# Mutating a nanobody against a 2Fe-2S ferredoxin-type domain

The target, a 2Fe-2S ferredoxin-type domain-containing protein from the PVC group of bacteria: MATCKVTFLPANVTVEVDPDDLPQRSEGEPGSLLDIALHNAVEIQHACGGNGVCGTCMVFIEAGMENLSETTEDELDTLQRRPDNATNSRLACQAVVKGDVTVRVPE

The starting nanobody: QVQLQESGGGLVQAGGSLRLSCAASRSIPNVALHNWYRQPPGMQRELVATIFSDGKLKYADSVKGRFTISRDRARNTVYLQMNSLKPEDTGVYYCNAFTLDEEDYDYEVYWGQGTQVTVSS

Backbone model:
Amino acid sequence: MATCKVTFLPANVTVEVDPDDLPQRSEGEPGSLLDIALHNAVEIQHACGGNGVCGTCMVFIEAGMENLSETTEDELDTLQRRPDNATNSRLACQAVVKGDVTVRVPE
Amino acid sequence: QVQLQESGGGLVQAGGSLRLSCAASRSIPNVALHNWYRQPPGMQRELVATIFSDGKLKYADSVKGRFTISRDRARNTVYLQMNSLKPEDTGVYYCNAFTLDEEDYDYEVYWGQGTQVTVSS
């Protein structure tokens, strides 16, 4: 299977990941943006431990939204509780990577 | 400042019930949610239940139908009612509270120290 390129901004770190060879026992869903970030020394807040309830792992998708797993109703509920929620917002702990994506981590 | 204190843990036989309490030393402004976590022996801490400021509830699949999270705003206390307890429910239970500042959207997290729950077979 072809690898995916995940780019994290503003750090400007690009990581190649194999969606068929994802790590186990990470914070967030396996293969999520949070999981990938933590394995590559990119900082993303995850105060609830990557459980999708606190919203601190919210990021903005600058490119490749279609290459992420579908947003569930539970994720949408958590996102909508943030006043700075935007149409391109995702919870890094819930958004599983399926293709190339560019992500902006809030400062 | 604000302190959270868990209580209600103890030793109980399988099939029994316990009610955990998470009391805040004073009212916490701008609370977005409260959580209960548990840490089984030798394992990572896991989320058990969440109650949001608007009263929405979420549960881990492993406890659905057996555990109930609730809140008493007058007592600044969040509860976890645990019924039909199993040995795998054994662990240290922690509560926390998340606040969201409406002006600058900063998060703050307040943690309790934990209370031991032991379920014997």

The site on the target combines a loop running from Ala47 to Thr56, a helix presenting Asp74, Asp77, Thr78 and Arg81, and the loop residues Arg82 and Pro83. The nanobody meets it with its framework and CDR loops. Numbering is sequential along each chain and follows no antibody scheme.

All structures and binding outcomes here come from computation rather than experiment. Each mutant is compared with the parent sequence, the best nanobody up to that point.

## Asp54Thr

Asp54, in CDR2, forms a salt bridge with the target's Arg81. Introduced into this binder, Asp54Thr is a predicted setback for binding. The mutant has no reliable docked structure, but threonine is neutral, so losing the charge pair is the likely cost.

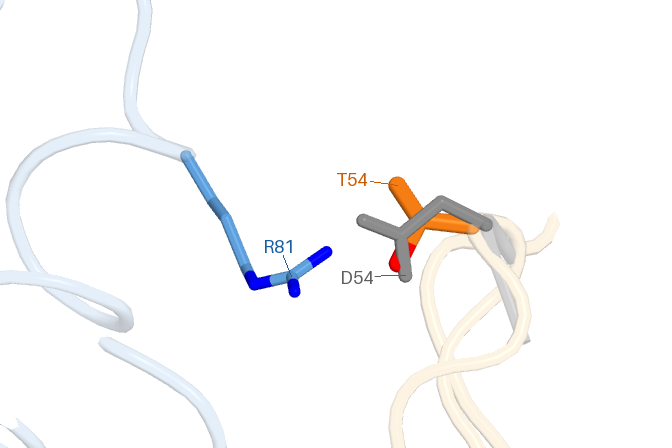
Asp54Thr overlaid on the parent's pose near Arg81, with the old side chain gray, the new one orange and target residues blue. Throughout, dashed lines are the polar contacts of just the one model drawn; a bond that most other predictions lack is treated as absent in the text.

## Phe98Met

Phe98, in CDR3, lies against the target's Ala47, Cys48 and Cys54. Bearing Phe98Met, the binder is predicted to bind more strongly, and this becomes the parent sequence.

Methionine touches Ala47 and Cys54 but not Cys48. The binder's Tyr37 also stops packing against Cys48, and its Tyr107 leaves Arg82. Those losses do not explain a gain; perhaps a flexible chain fits the loop better than a rigid ring.

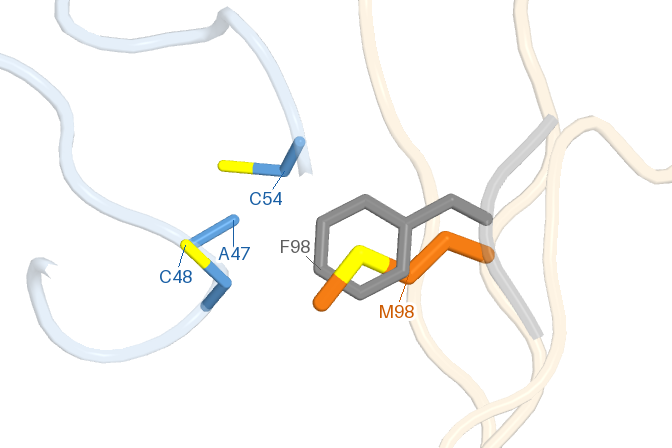
Phe98Met beside the target's Ala47, Cys48 and Cys54.

## Lys58Gly

In the current parent, Lys58 of CDR2 hydrogen-bonds to the target's Asp74 backbone and Thr78, and pairs with Asp77. The likely effect of Lys58Gly is much weaker predicted binding. No convincing complex emerges, presumably because glycine offers the acidic helix neither charge nor reach.

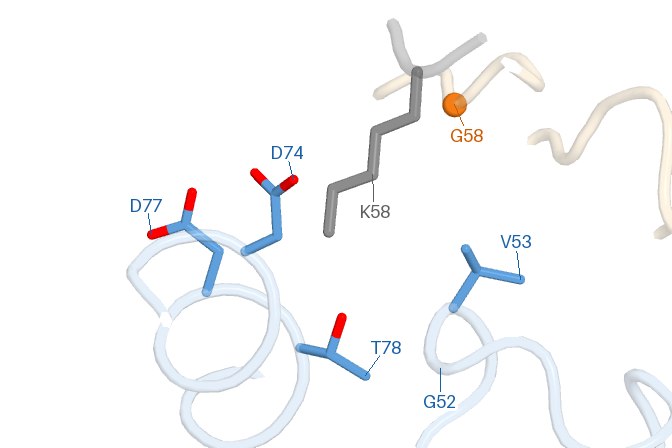
Lys58Gly with the target's Asp74, Asp77 and Thr78.

## Phe52Pro

Phe52, in CDR2, rests on the target's Val53 and Arg81. Against the parent sequence, Phe52Pro loses heavily on predicted affinity, and its placement is uncertain. Proline removes the broad aromatic face and may also distort the CDR2 backbone.

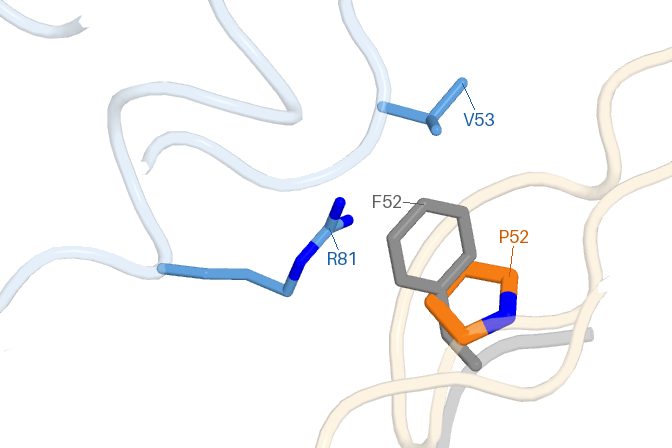
Phe52Pro near the target's Val53 and Arg81.

## Asp54Gln

Glutamine replaces the aspartate that pairs with the target's Arg81. Modelled binding deteriorates after Asp54Gln. Gln54 makes no consistent target contact, although the binder's Tyr105 picks up Thr56. A neutral amide is apparently a poor substitute for the carboxylate.

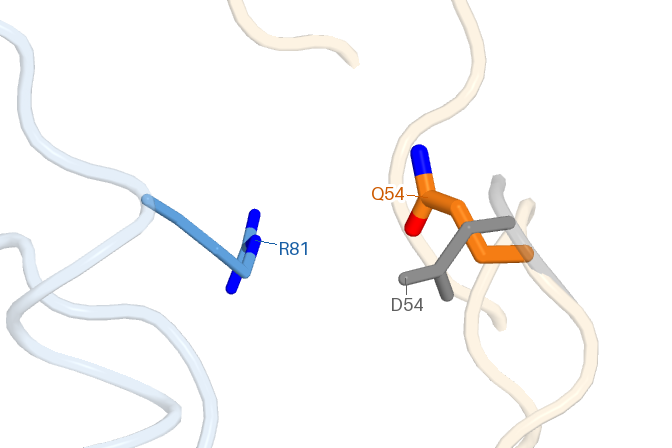
Asp54Gln and the target's Arg81.

## Asp54Ser

Serine now stands in for the same partner of the target's Arg81. Per the model, Asp54Ser probably lowers affinity sharply, and no dependable pose is found. Every neutral replacement has fared worse, which points to the charge, though the contacts do not say why serine costs most.

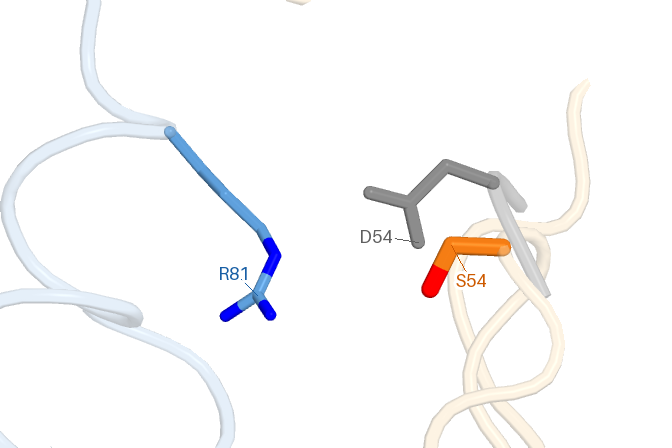
Asp54Ser and the target's Arg81.

## Phe52Met

Methionine replaces the ring lying on the target's Val53 and Arg81. In this binder, Phe52Met is a computed setback. Met52 keeps both partners, and the binder's Tyr105 gains Gly55 and Thr56, so the contacts alone do not account for it. A flat ring may cover the valine and arginine better than a thin chain.

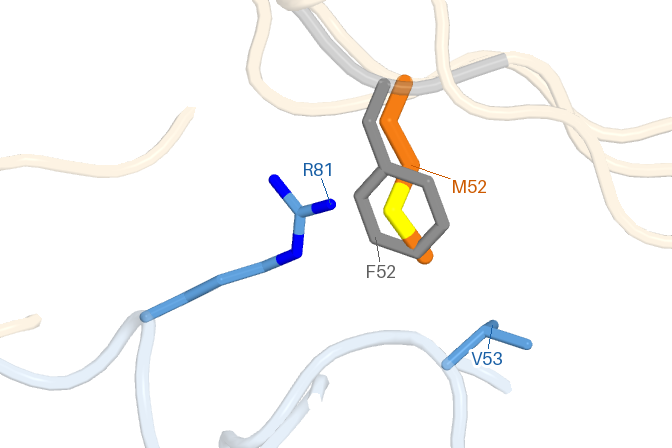
Phe52Met against the target's Val53 and Arg81.

## Lys56Asp

Lys56, in CDR2, lies along the target's Asp77 and forms a salt bridge with it. With Lys56Asp, the binder is expected to bind less strongly. Asp56 pairs with the target's Arg81 instead. That seems a poor exchange, since the binder's Asp54 already serves Arg81 and the new negative charge is unsuited to Asp77.

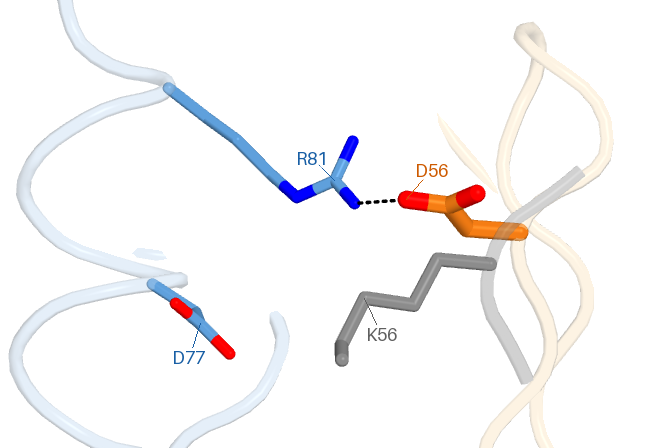
Lys56Asp with the target's Asp77 and Arg81.

## Lys56Arg

Arginine replaces the lysine paired with the target's Asp77. The likely effect of Lys56Arg, as modelled, is weaker binding. Arg56 keeps the packing and salt bridge, and the binder's Tyr105 gains Gly55 and Thr56. However, the new guanidinium sits close to the target's Arg81, and repulsion between them may tip the balance.

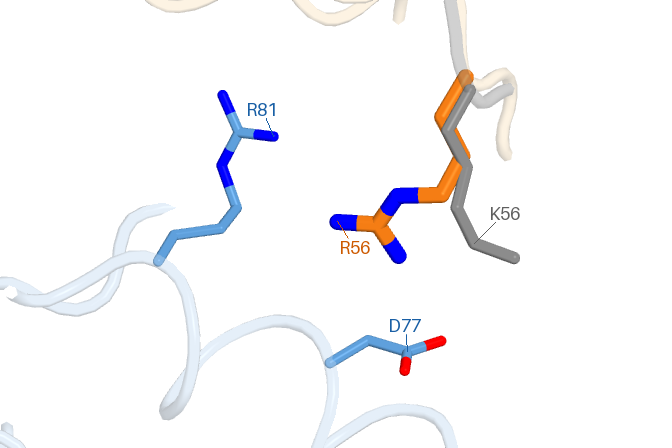
Lys56Arg with the target's Asp77 and Arg81.

## Tyr107Asp

Tyr107, in CDR3, leans on the target's Thr56. Against the parent sequence, Tyr107Asp loses badly on computed affinity and cannot be docked with confidence. It plausibly puts a charge, costly to strip of water, where nonpolar packing is wanted.

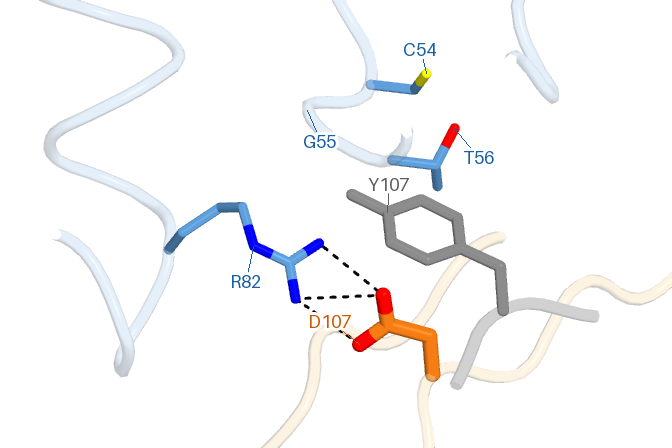
Tyr107Asp near the target's Cys54, Gly55, Thr56 and Arg82.

## Met98Leu

Met98 touches the target's Ala47 and Cys54. Predicted binding deteriorates after Met98Leu. Leucine reaches the same residues, so any explanation lies in finer detail: its branched end may adapt to the loop less well than methionine's unbranched chain.

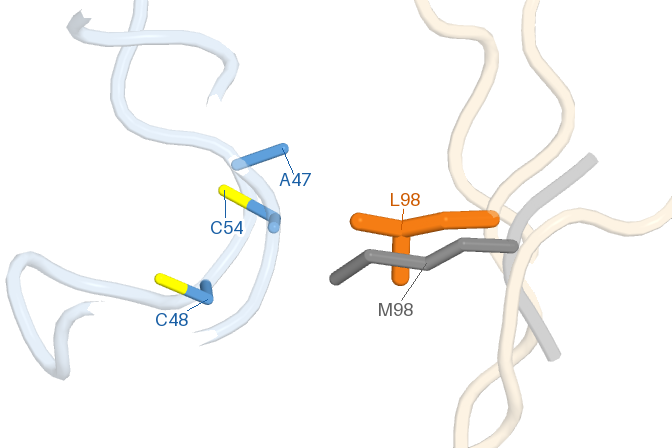
Met98Leu beside the target's Ala47, Cys48 and Cys54.

## Phe52Thr

Threonine takes the place of the ring covering the target's Val53 and Arg81. Per the model, Phe52Thr probably lowers affinity a great deal, leaving no trustworthy pose. Size and nonpolar surface appear to matter here, since methionine costs less than the short threonine or proline.

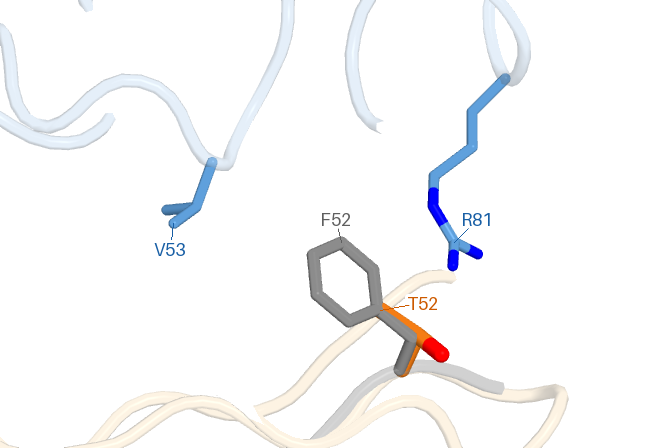
Phe52Thr overlaid on the parent's pose near the target's Val53 and Arg81.

## Thr50Trp

Thr50, in CDR2, only grazes the target's Val53. Introduced here, Thr50Trp is a severe predicted setback, with no settled binding mode. A light contact need not mean spare room, and the indole probably crowds the target loop.

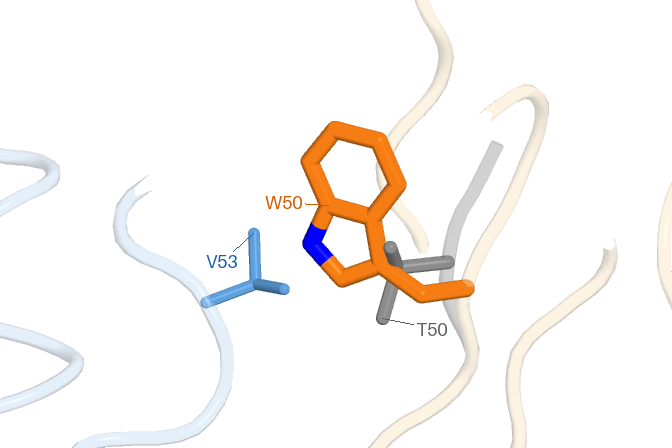
Thr50Trp next to the target's Val53.

## Thr50Arg

Arginine replaces the same threonine at the edge of the target's Val53. Bearing Thr50Arg, the binder is predicted to bind far less strongly, and again the pose is unresolved. Bulk is what arginine and tryptophan share, which suggests a tight space; burying a charge could add to the penalty.

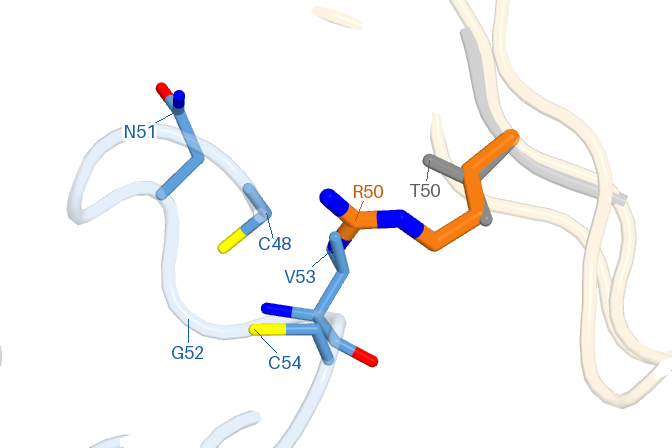
Thr50Arg overlaid on the parent's pose near the target's Cys48 and Asn51 to Cys54.

## Lys58Tyr

Tyrosine replaces the lysine that engages the target's Asp74, Asp77 and Thr78. The expected effect of Lys58Tyr is much weaker binding, with no credible complex. Tyrosine has size and a hydrogen-bond donor, yet fares poorly as glycine does, implying that positive charge is what counts.

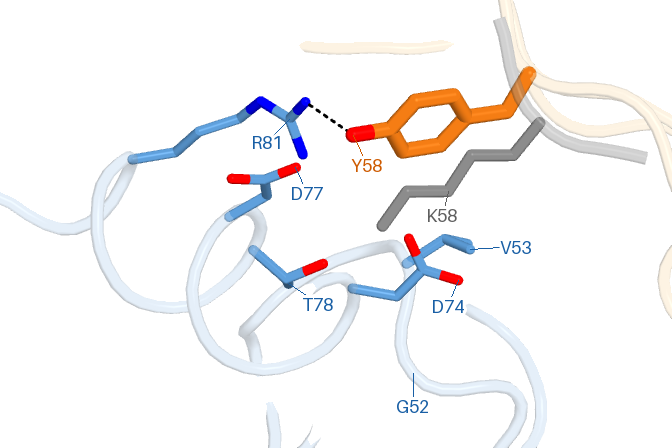
Lys58Tyr with the target's Asp74, Asp77, Thr78 and Arg81.

## Tyr107Val

Valine replaces the CDR3 tyrosine resting on the target's Thr56. Against the parent sequence, Tyr107Val wins on predicted affinity and becomes the new parent, keeping Met98. Val107 still packs against Thr56, so the contacts leave the gain unexplained. Taken with the aspartate result, it suggests that a compact nonpolar group suits this spot.

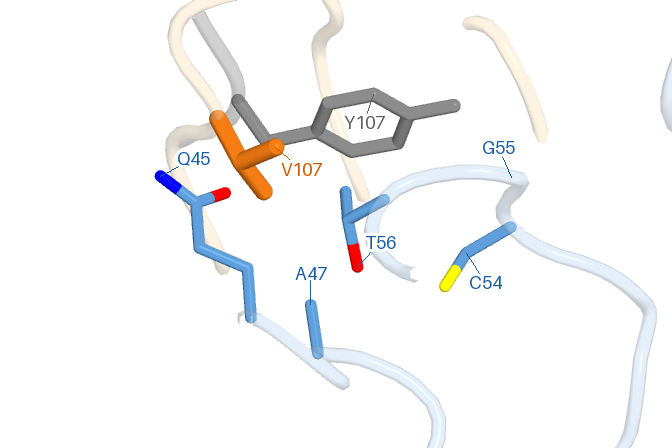
Tyr107Val near the target's Ala47, Cys54, Gly55 and Thr56.

## Met98Phe

In this parent, Met98 lies against the target's Ala47 and Cys48. After Met98Phe, which restores the original residue, computed binding deteriorates.

The ring adds Cys54 to those partners. Elsewhere, though, the binder's Lys58 loses its hydrogen bond to the Asp74 backbone, Tyr105 leaves Arg82, and Lys56 comes close to the like-charged Arg81. Phenylalanine may shift the whole nanobody slightly, trading local contact for a poorer overall fit.

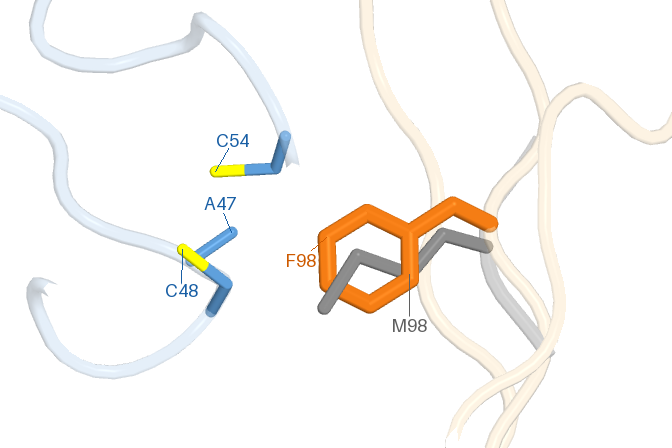
Met98Phe beside the target's Ala47, Cys48 and Cys54.

## Lys58Arg

Lys58 now packs against the target's Asp74 and hydrogen-bonds to its backbone and to Thr78. Per the model, Lys58Arg probably boosts affinity, and it joins Met98 and Val107 in the parent sequence.

Arg58 keeps those interactions and adds salt bridges to Asp74 and Asp77, plus a hydrogen bond to the Gly52 backbone. Its broad guanidinium can donate in several directions, which likely lets it engage the target's helix and loop together.

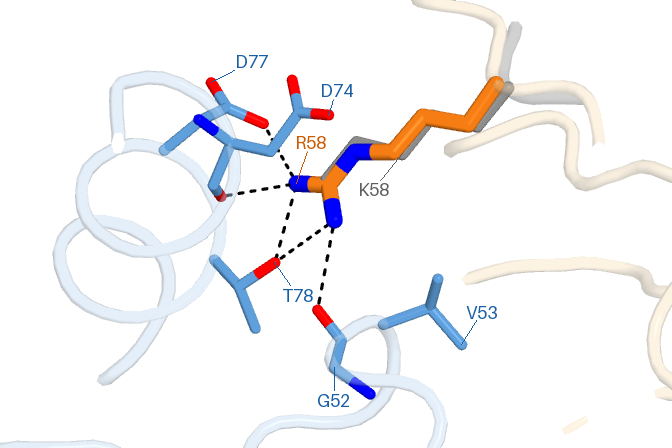
Lys58Arg with the target's Gly52, Asp74, Asp77 and Thr78.

## Arg58Gly

Arg58 links the target's Gly52, Asp74, Asp77 and Thr78. Introduced into this binder, Arg58Gly is a major predicted setback, and no reliable pose survives. Glycine can make none of those side-chain interactions, and the rest of the interface seems unable to compensate.

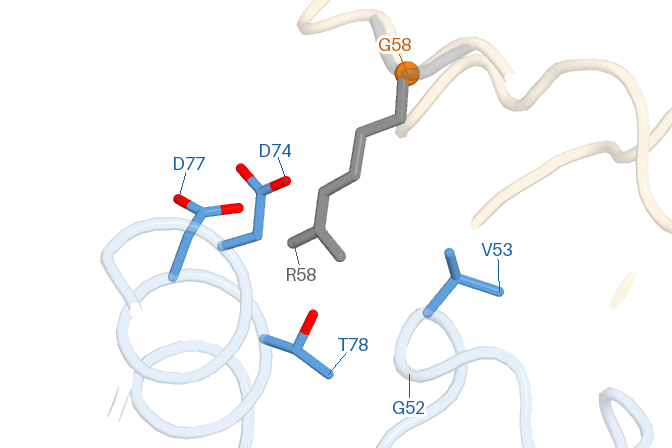
Arg58Gly overlaid on the parent's pose near the target's Gly52, Asp74, Asp77 and Thr78.

## The resulting nanobody

The best design is Lys58Arg + Phe98Met + Tyr107Val: QVQLQESGGGLVQAGGSLRLSCAASRSIPNVALHNWYRQPPGMQRELVATIFSDGKLRYADSVKGRFTISRDRARNTVYLQMNSLKPEDTGVYYCNAMTLDEEDYDVEVYWGQGTQVTVSS

Its interface is modelled with confidence, and its predicted binding is far better than that of the starting nanobody.

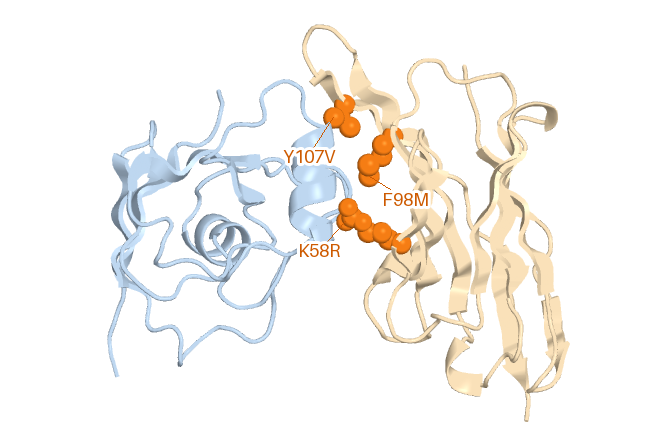
The final complex, with the target pale blue, the binder pale orange and the mutated side chains as orange spheres.

## What this target wants

Facing the target's helix, the predictions favor carefully placed charges. Binder position 58 needs a cation, preferably arginine, for Asp74, Asp77, Thr78 and the nearby Gly52 backbone. Position 54 is best left as aspartate, opposite Arg81. Position 56 prefers lysine, which in the final model packs against Asp77 without a salt bridge.

Against the target's loop, they favor nonpolar side chains of the right shape: phenylalanine at 52 over Val53 and Arg81, flexible methionine at 98 against Ala47 and Cys48, and compact valine at 107 against Ala47 and Thr56. The small threonine at 50 suits the space beside Val53.

Other binder residues contribute but remain untested. Tyr37 hydrogen-bonds to the target's Cys48 backbone, Leu47 covers Asn51 and Val53, and Tyr105 hydrogen-bonds to the Cys54 backbone while resting on Arg82 and Pro83.

The predictions argue against neutral residues at 54 or 58, aspartate or arginine at 56, bulk at 50, short side chains at 52, leucine or phenylalanine at 98, and aspartate at 107.